The target, a flavodoxin-like domain-containing protein from Acinetobacter: MNILVTYASMTGTAEFVSEELHDQLEGMGLSSTLLDMGDLDIEQIKAFDKVIICSSSYGAGDVPSNGAKFYKALTEAQLDLSSIDFAVCGIGDGSYVHTFCGAAKKFQAALQQAKANEFSEALFHDCRKDDEPEVKAVEWVTDIFAGCPT

The starting design, a 94-residue minibinder: MEIFTDFIVYLVELDEDGEPILENDISDLLTYEVIAYRNEDDPDYLDVFITSNLLGALFTKTIDIEENGGAFIDTVEIDGKKYQLEVYSKEEFQ

Computed backbone of the complex, before any changes:
Amino acid sequence: MNILVTYASMTGTAEFVSEELHDQLEGMGLSSTLLDMGDLDIEQIKAFDKVIICSSSYGAGDVPSNGAKFYKALTEAQLDLSSIDFAVCGIGDGSYVHTFCGAAKKFQAALQQAKANEFSEALFHDCRKDDEPEVKAVEWVTDIFAGCPT
Amino acid sequence: MEIFTDFIVYLVELDEDGEPILENDISDLLTYEVIAYRNEDDPDYLDVFITSNLLGALFTKTIDIEENGGAFIDTVEIDGKKYQLEVYSKEEFQ
Repeated sequence: MNILVTYASMTGTAEFVSEELHDQLEGMGLSSTLLDMGDLDIEQIKAFDKVIICSSSYGAGDVPSNGAKFYKALTEAQLDLSSIDFAVCGIGDGSYVHTFCGAAKKFQAALQQAKANEFSEALFHDCRKDDEPEVKAVEWVTDIFAGCPT
Repeated sequence: MEIFTDFIVYLVELDEDGEPILENDISDLLTYEVIAYRNEDDPDYLDVFITSNLLGALFTKTIDIEENGGAFIDTVEIDGKKYQLEVYSKEEFQ
């Protein structure tokens, strides 16, 4: 199983979380590739069995600048990503009730519109309630793949 | 002097513990105007001024632009009830 972990982050939090996700997946014996979303072309995702999107938000729930190209490609191309399995990890501050995890939710919606299959419930982490998003994200992927994916 | 005006403002009632009561989002009742300028002493800061039908007198706040892209939250009181003021900028800052 070959997994892409890709992140969109302005301040480095989603990058750090993604690094910890990548390390956990490899520690479980899974093949993982970690990419900055700014370096990701939409065509590359079809080379992976599963894609994990990790994103923080910026401004009014907007996609961070390094994720903008990939997000635009998801929404402007009439894509058929029905062969792609994805999961989303959002990192945010729940005090911003109107925009909490807005970027992660935008990626989720765009991938669903492109017919991709969401293989696990998204993690929307509230840093206000727990300041260790990487620990929660690692628990999340451990639970996903401990269920004996076939 | 550069003037920033493209903002979105929300108001959500807070409970006694300071948590938003999502059913009591009164943003649809809010009419407002926002004017903001870069702070004259430190251009990394933004001076924000909000007039509205619900906040009474002029609301003012100085914020760090780099902190969350000019977005901020605050607590305001309207007729004895506490609300969360959420302000989001749609401007691009350089």

The site lay in the target's loops, centred on Ser95, Tyr96, Val97, His98 and Thr99, with Ala60 and Arg128 also engaged. The binder met it with strands 1, 5 and 6 and nearby loops. All structures and changes in binding described here were computed, not measured. Each round made one swap in the reference, the best design up to that point.

## Round 1: Tyr88 to Phe

Binder Tyr88, on strand 6, lay against target Ala60, Tyr96 and Thr99 and hydrogen-bonded to Thr99. With Phe in its place, the predicted grip on the target was far looser than before. No reliable bound arrangement emerged. Phe lacks only the hydroxyl, which suggests that this group helped seat the ring.

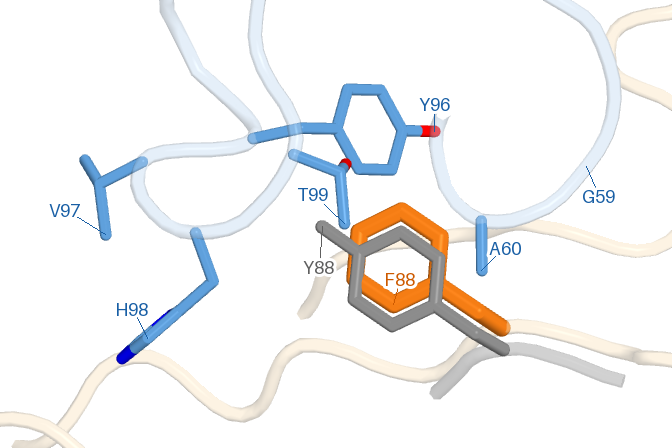
Tyr88 (gray) to Phe (orange), with target residues including Ala60, Tyr96 and Thr99 in blue. These views use one predicted model apiece and draw its polar contacts as dashes; the text counts only contacts that most of the models share.

## Round 2: Gly69 to Asn

Gly69, in a binder loop, only grazed target Tyr58. The modelled interaction of the Asn variant gained strength over the reference. Asn69 rested against Tyr58, probably giving the aromatic ring a surface that glycine could not supply. This variant became the reference.

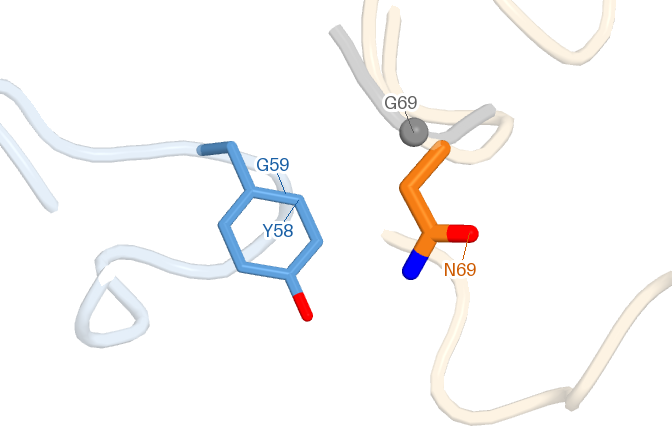
Gly69 to Asn, beside target Tyr58 and Gly59.

## Round 3: Tyr88 to Phe

Binder Tyr88, still touching target Ala60 and Tyr96 and bonded to Thr99, was again swapped for Phe, now alongside Asn69. The predicted binding verdict was strongly unfavorable. Once more the binder could not be placed with confidence, so the new loop contact apparently could not compensate.

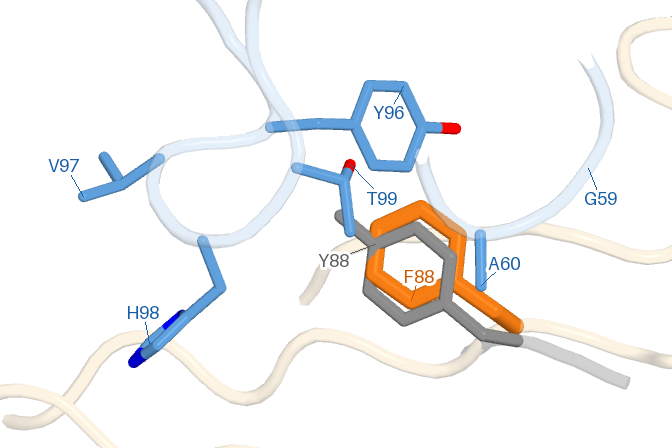
Tyr88 to Phe, near target Ala60, Tyr96 and Thr99.

## Round 4: Tyr88 to Ala

Swapping binder Tyr88 for Ala removed both the ring that met target Ala60, Tyr96 and Thr99 and its hydroxyl. The computed grip was looser than before.

Ala88 touched only target Ala60. Elsewhere, binder Val12 met target His98, the binder's Ala71 backbone bonded to target Tyr96, and binder Glu86 bonded to the target's Thr99 backbone, while binder Glu19 lost its salt bridge to target Arg128. This resettling may explain why Ala cost less than Phe, though both lack the hydroxyl.

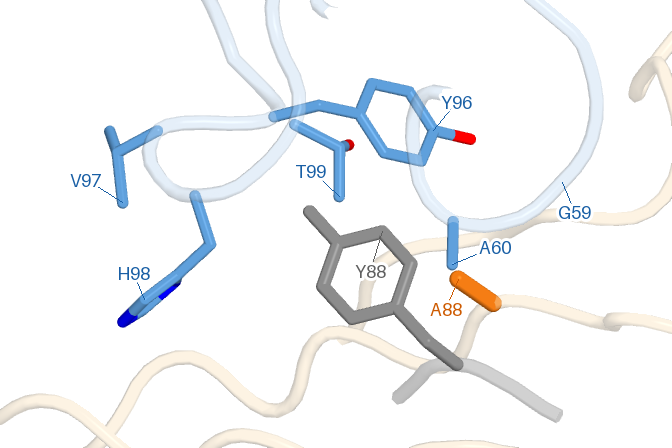
Tyr88 to Ala, with target Ala60, Tyr96 and Thr99.

## Round 5: Asn68 to Leu

The binder's loop residue Asn68 hydrogen-bonded to the backbone of target Gly59. The Leu variant's predicted interaction lost strength against the reference. Leu68 found no lasting partner, and binder Glu86 lost its bond to the target's His98 backbone. Although similar in size to Asn, Leu has no polar group to offer a backbone, which was the likely cost.

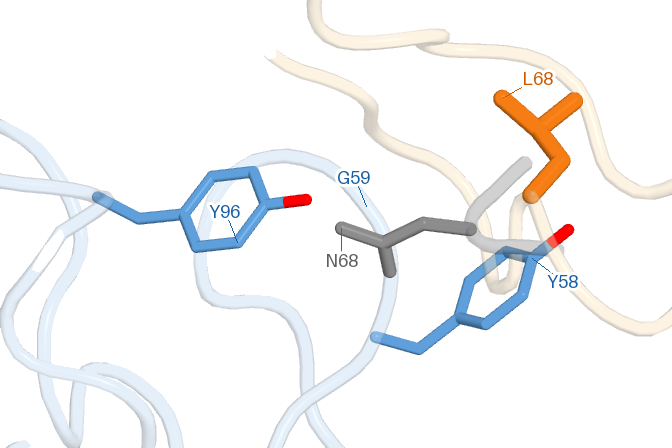
Asn68 to Leu, near target Tyr58, Gly59 and Tyr96.

## Round 6: Val12 to Thr

Val12, on binder strand 1, made only glancing contact with target His98. For the swap to Thr, the computed binding verdict was strongly favorable, and the variant became the reference. Thr12 touched His98 just as lightly, so the contacts did not explain the gain. A hydroxyl on a side chain of much the same shape may have suited the polar surroundings.

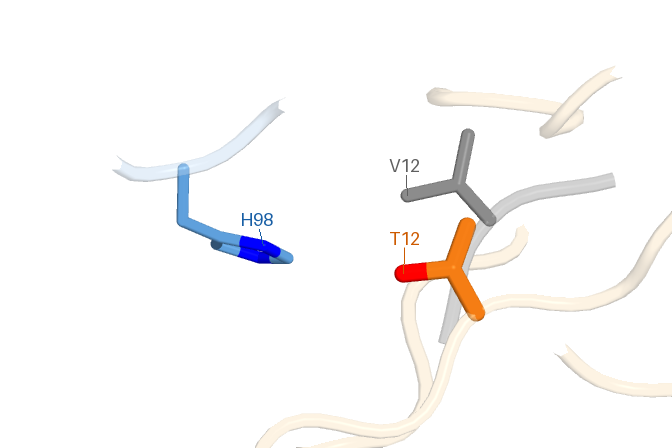
Val12 to Thr, beside target His98.

## Round 7: Thr12 to Tyr

Binder Thr12, at the fringe of target His98, was next swapped for Tyr. The modelled grip was far looser than before.

Tyr12 nevertheless pressed against target Val97 and His98 and hydrogen-bonded to His98, while binder Tyr10, Asn68 and Asn69 also gained contacts. Against that, binder Asp25 lost its bond to target His98, binder Asn69 its backbone bond to target Gly59, and binder Ala71 its contact with target Tyr96. The bulky ring may have made its contacts by displacing a better arrangement.

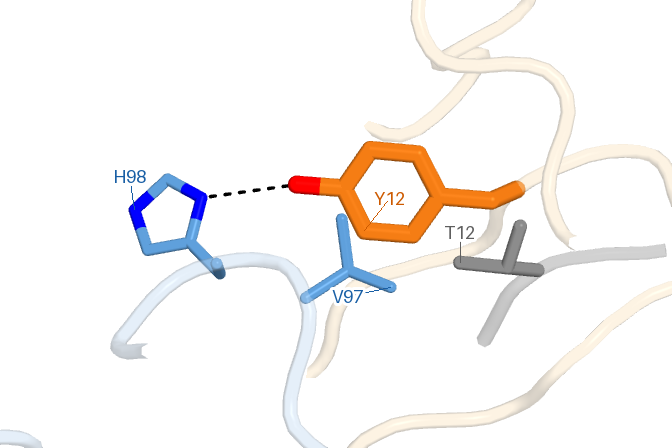
Thr12 to Tyr, with target Val97 and His98.

## Round 8: Ser27 to Gly

Ser27, in a binder loop, brushed target His98. With Gly there, the predicted interaction lost much strength against the reference. Gly27 made no persistent contact. Binder Glu86 gained packing against target Val97, but binder Leu22 left that residue, and the links from binder Asn69 to target Gly59 and binder Lys90 to target Asp62 disappeared. Glycine's flexibility may have unsettled the loop.

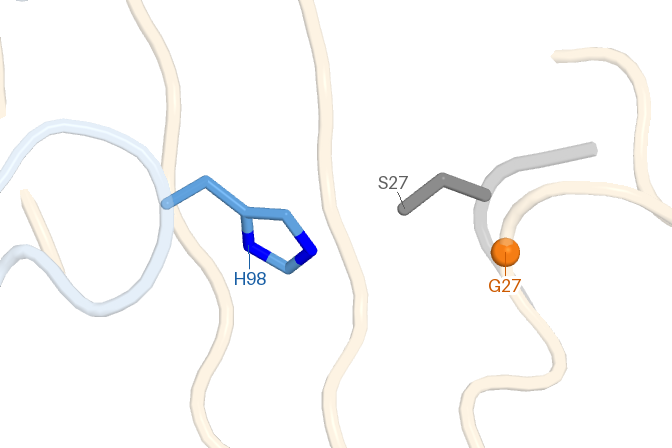
Ser27 to Gly, near target His98.

## Round 9: Phe72 to Gln

Phe72, on binder strand 5, scarcely reached target Tyr96. For Gln, the predicted binding verdict was strongly unfavorable. Gln72 was equally marginal, and binder Asn69 gained packing against target Tyr58, so the contacts left the loss unexplained. The ring may have supported the binder's own fold.

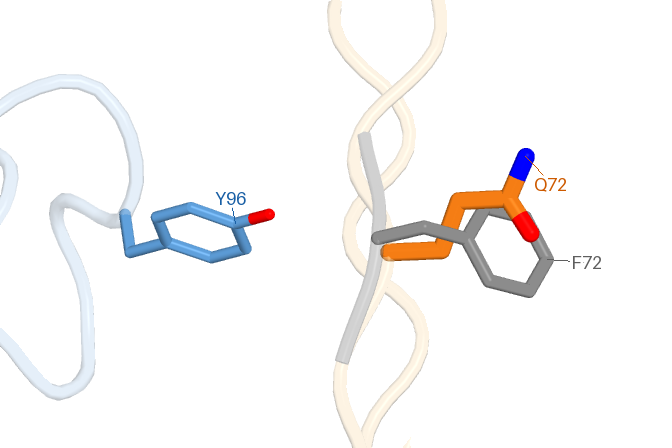
Phe72 to Gln, beside target Tyr96.

## Round 10: Tyr10 to His

Tyr10, on binder strand 1, leaned on target His98. The His variant's computed grip was looser than before. His10 kept the same partner, leaving no obvious cause, though its smaller, more polar ring perhaps packed less well.

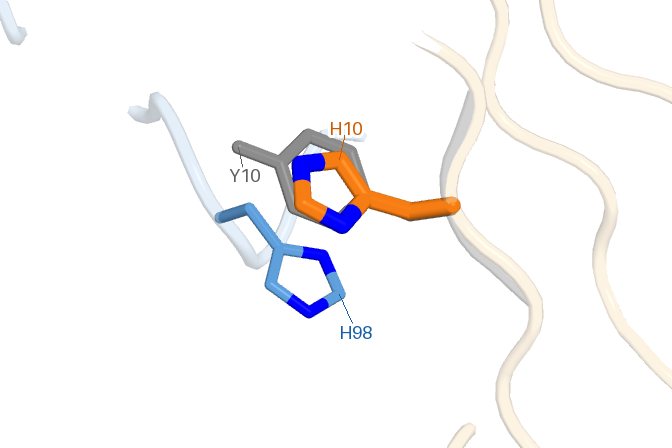
Tyr10 to His, with target His98.

## Round 11: Ile73 to Val

Ile73, on binder strand 5, sat against target Ser95 and Tyr96. The Val variant's predicted interaction gained strength over the reference, and the swap was carried forward.

Val73 kept both partners. The backbones of binder Gly18 and Glu66 bonded to target Arg128 and Tyr58 respectively, and binder Glu19 added a salt bridge to target Lys129. Binder Leu22, Asn69 and Ala71 lost their respective contacts with target Val97, Gly59 and Tyr96. Trimming one carbon may have let the binder settle at a better angle.

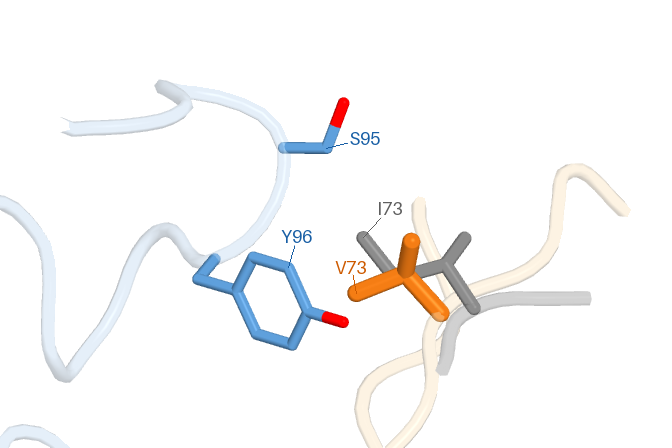
Ile73 to Val, beside target Ser95 and Tyr96.

## Round 12: Glu67 to Val

The binder's loop residue Glu67 skimmed target Tyr58. With Val, the modelled binding verdict was strongly unfavorable. Val67 held no stable contact, binder Gly18 lost its bond to target Arg128, and binder Gln84 came away from target Val97. A branched, nonpolar residue may have reshaped the loop and shifted the binder.

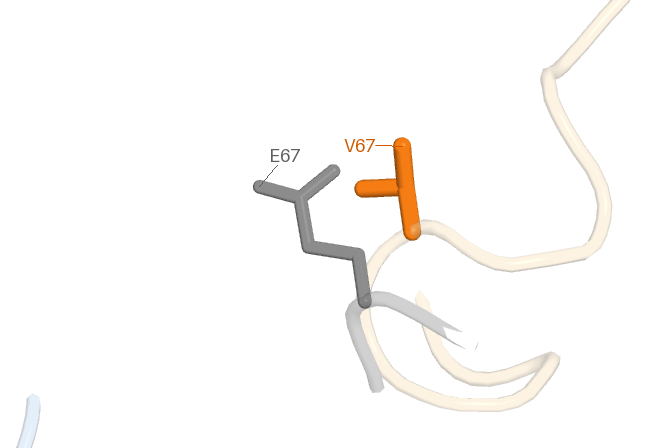
Glu67 to Val, with no target residue near enough to be drawn.

## Round 13: Tyr88 to Asp

Asp replaced binder Tyr88, the ring that bridged target Ala60, Tyr96 and Thr99. The predicted grip was far looser than before, and no dependable complex emerged. A short carboxylate probably could not replace the ring's packing and would be costly to shield from water.

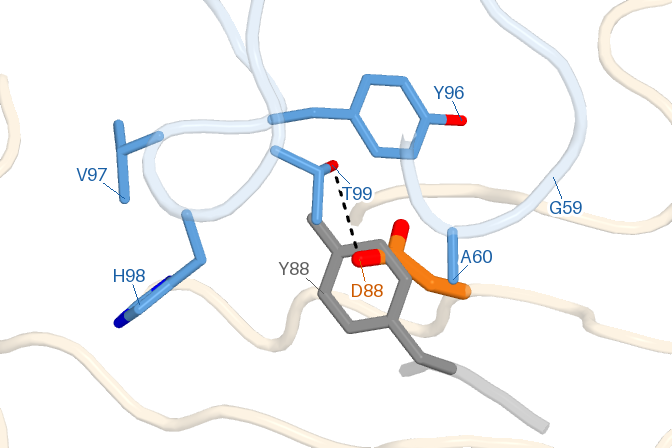
Tyr88 to Asp, near target Ala60, Tyr96 and Thr99.

## Round 14: Tyr88 to Gln

Binder Tyr88, with the same target contacts, was then swapped for the neutral Gln. The computed interaction lost much strength against the reference, and the binder's placement was uncertain. An ability to hydrogen-bond was apparently insufficient without tyrosine's reach and flat surface.

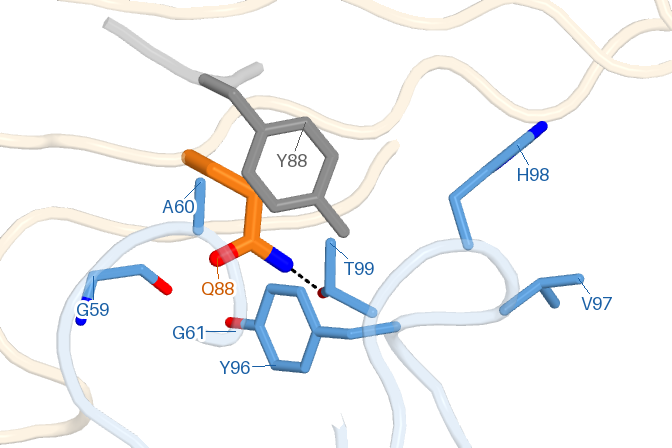
Tyr88 to Gln, with target Ala60, Gly61, Tyr96 and Thr99.

## Round 15: Glu19 to Arg

Glu19, in a binder loop, formed salt bridges with target Arg128 and Lys129. For Arg, the predicted binding verdict was strongly unfavorable. Arg19 had no regular partner, and binder Gly18, Glu66 and Gln84 lost their respective contacts with target Arg128, Tyr58 and Val97. Repulsion between like charges was the probable cause.

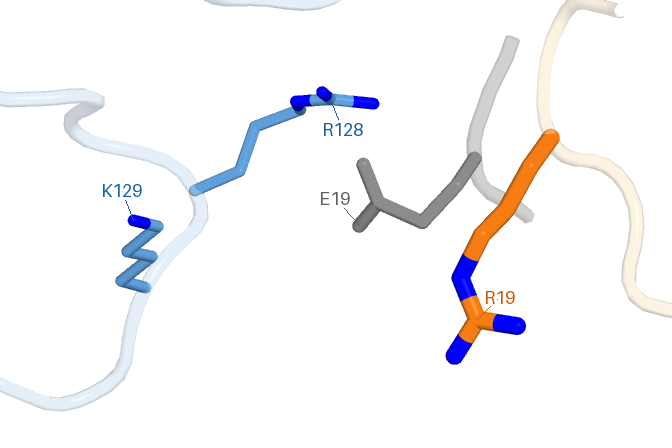
Glu19 to Arg, beside target Arg128 and Lys129.

## Round 16: Glu86 to Asp

Glu86, on binder strand 6, nestled against target Tyr96, Val97 and His98, hydrogen-bonding to the backbone of the latter two and to the His98 side chain. The Asp variant's modelled grip was far looser than before. No trustworthy bound arrangement was found. With the charge unchanged, the likely problem was a side chain too short to reach the target's backbone.

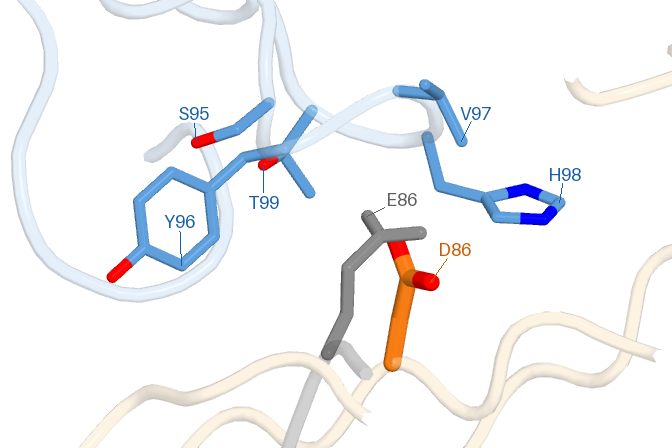
Glu86 to Asp, with target Ser95 through Thr99.

## The final design

The best design carried Val12 to Thr, Gly69 to Asn and Ile73 to Val. It was predicted to bind far better than the start, with a confidently modelled interface.

Its sequence: MEIFTDFIVYLTELDEDGEPILENDISDLLTYEVIAYRNEDDPDYLDVFITSNLLGALFTKTIDIEENNGAFVDTVEIDGKKYQLEVYSKEEFQ

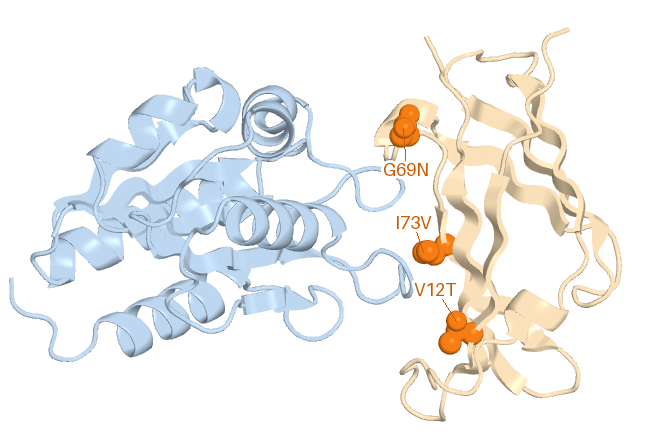
The final complex, with the target pale blue, the binder pale orange and the side chains changed from the start as orange spheres.

## What the target wants from a binder

The predictions favored an interface anchored on binder strand 6. Position 86 needed glutamate's reach to the backbone of target Val97 and His98, and position 88 did best with tyrosine's ring and hydroxyl against target Ala60, Tyr96 and Thr99.

Around these anchors, they favored an acidic binder residue 19 facing target Arg128 and Lys129, asparagines at binder 68 and 69 beside target Tyr58 and Gly59, and a compact valine at binder 73 against target Ser95 and Tyr96. Near target His98, they preferred tyrosine at binder 10 and a small, polar threonine at 12.

On the binder, the predictions argued against shortening Glu86, replacing Tyr88, reversing the charge at 19, adding bulk at 12, or putting nonpolar residues at 67 or 68. They also favored keeping binder Ser27 and Phe72, where the swaps tried were costly even though these residues hardly met the target.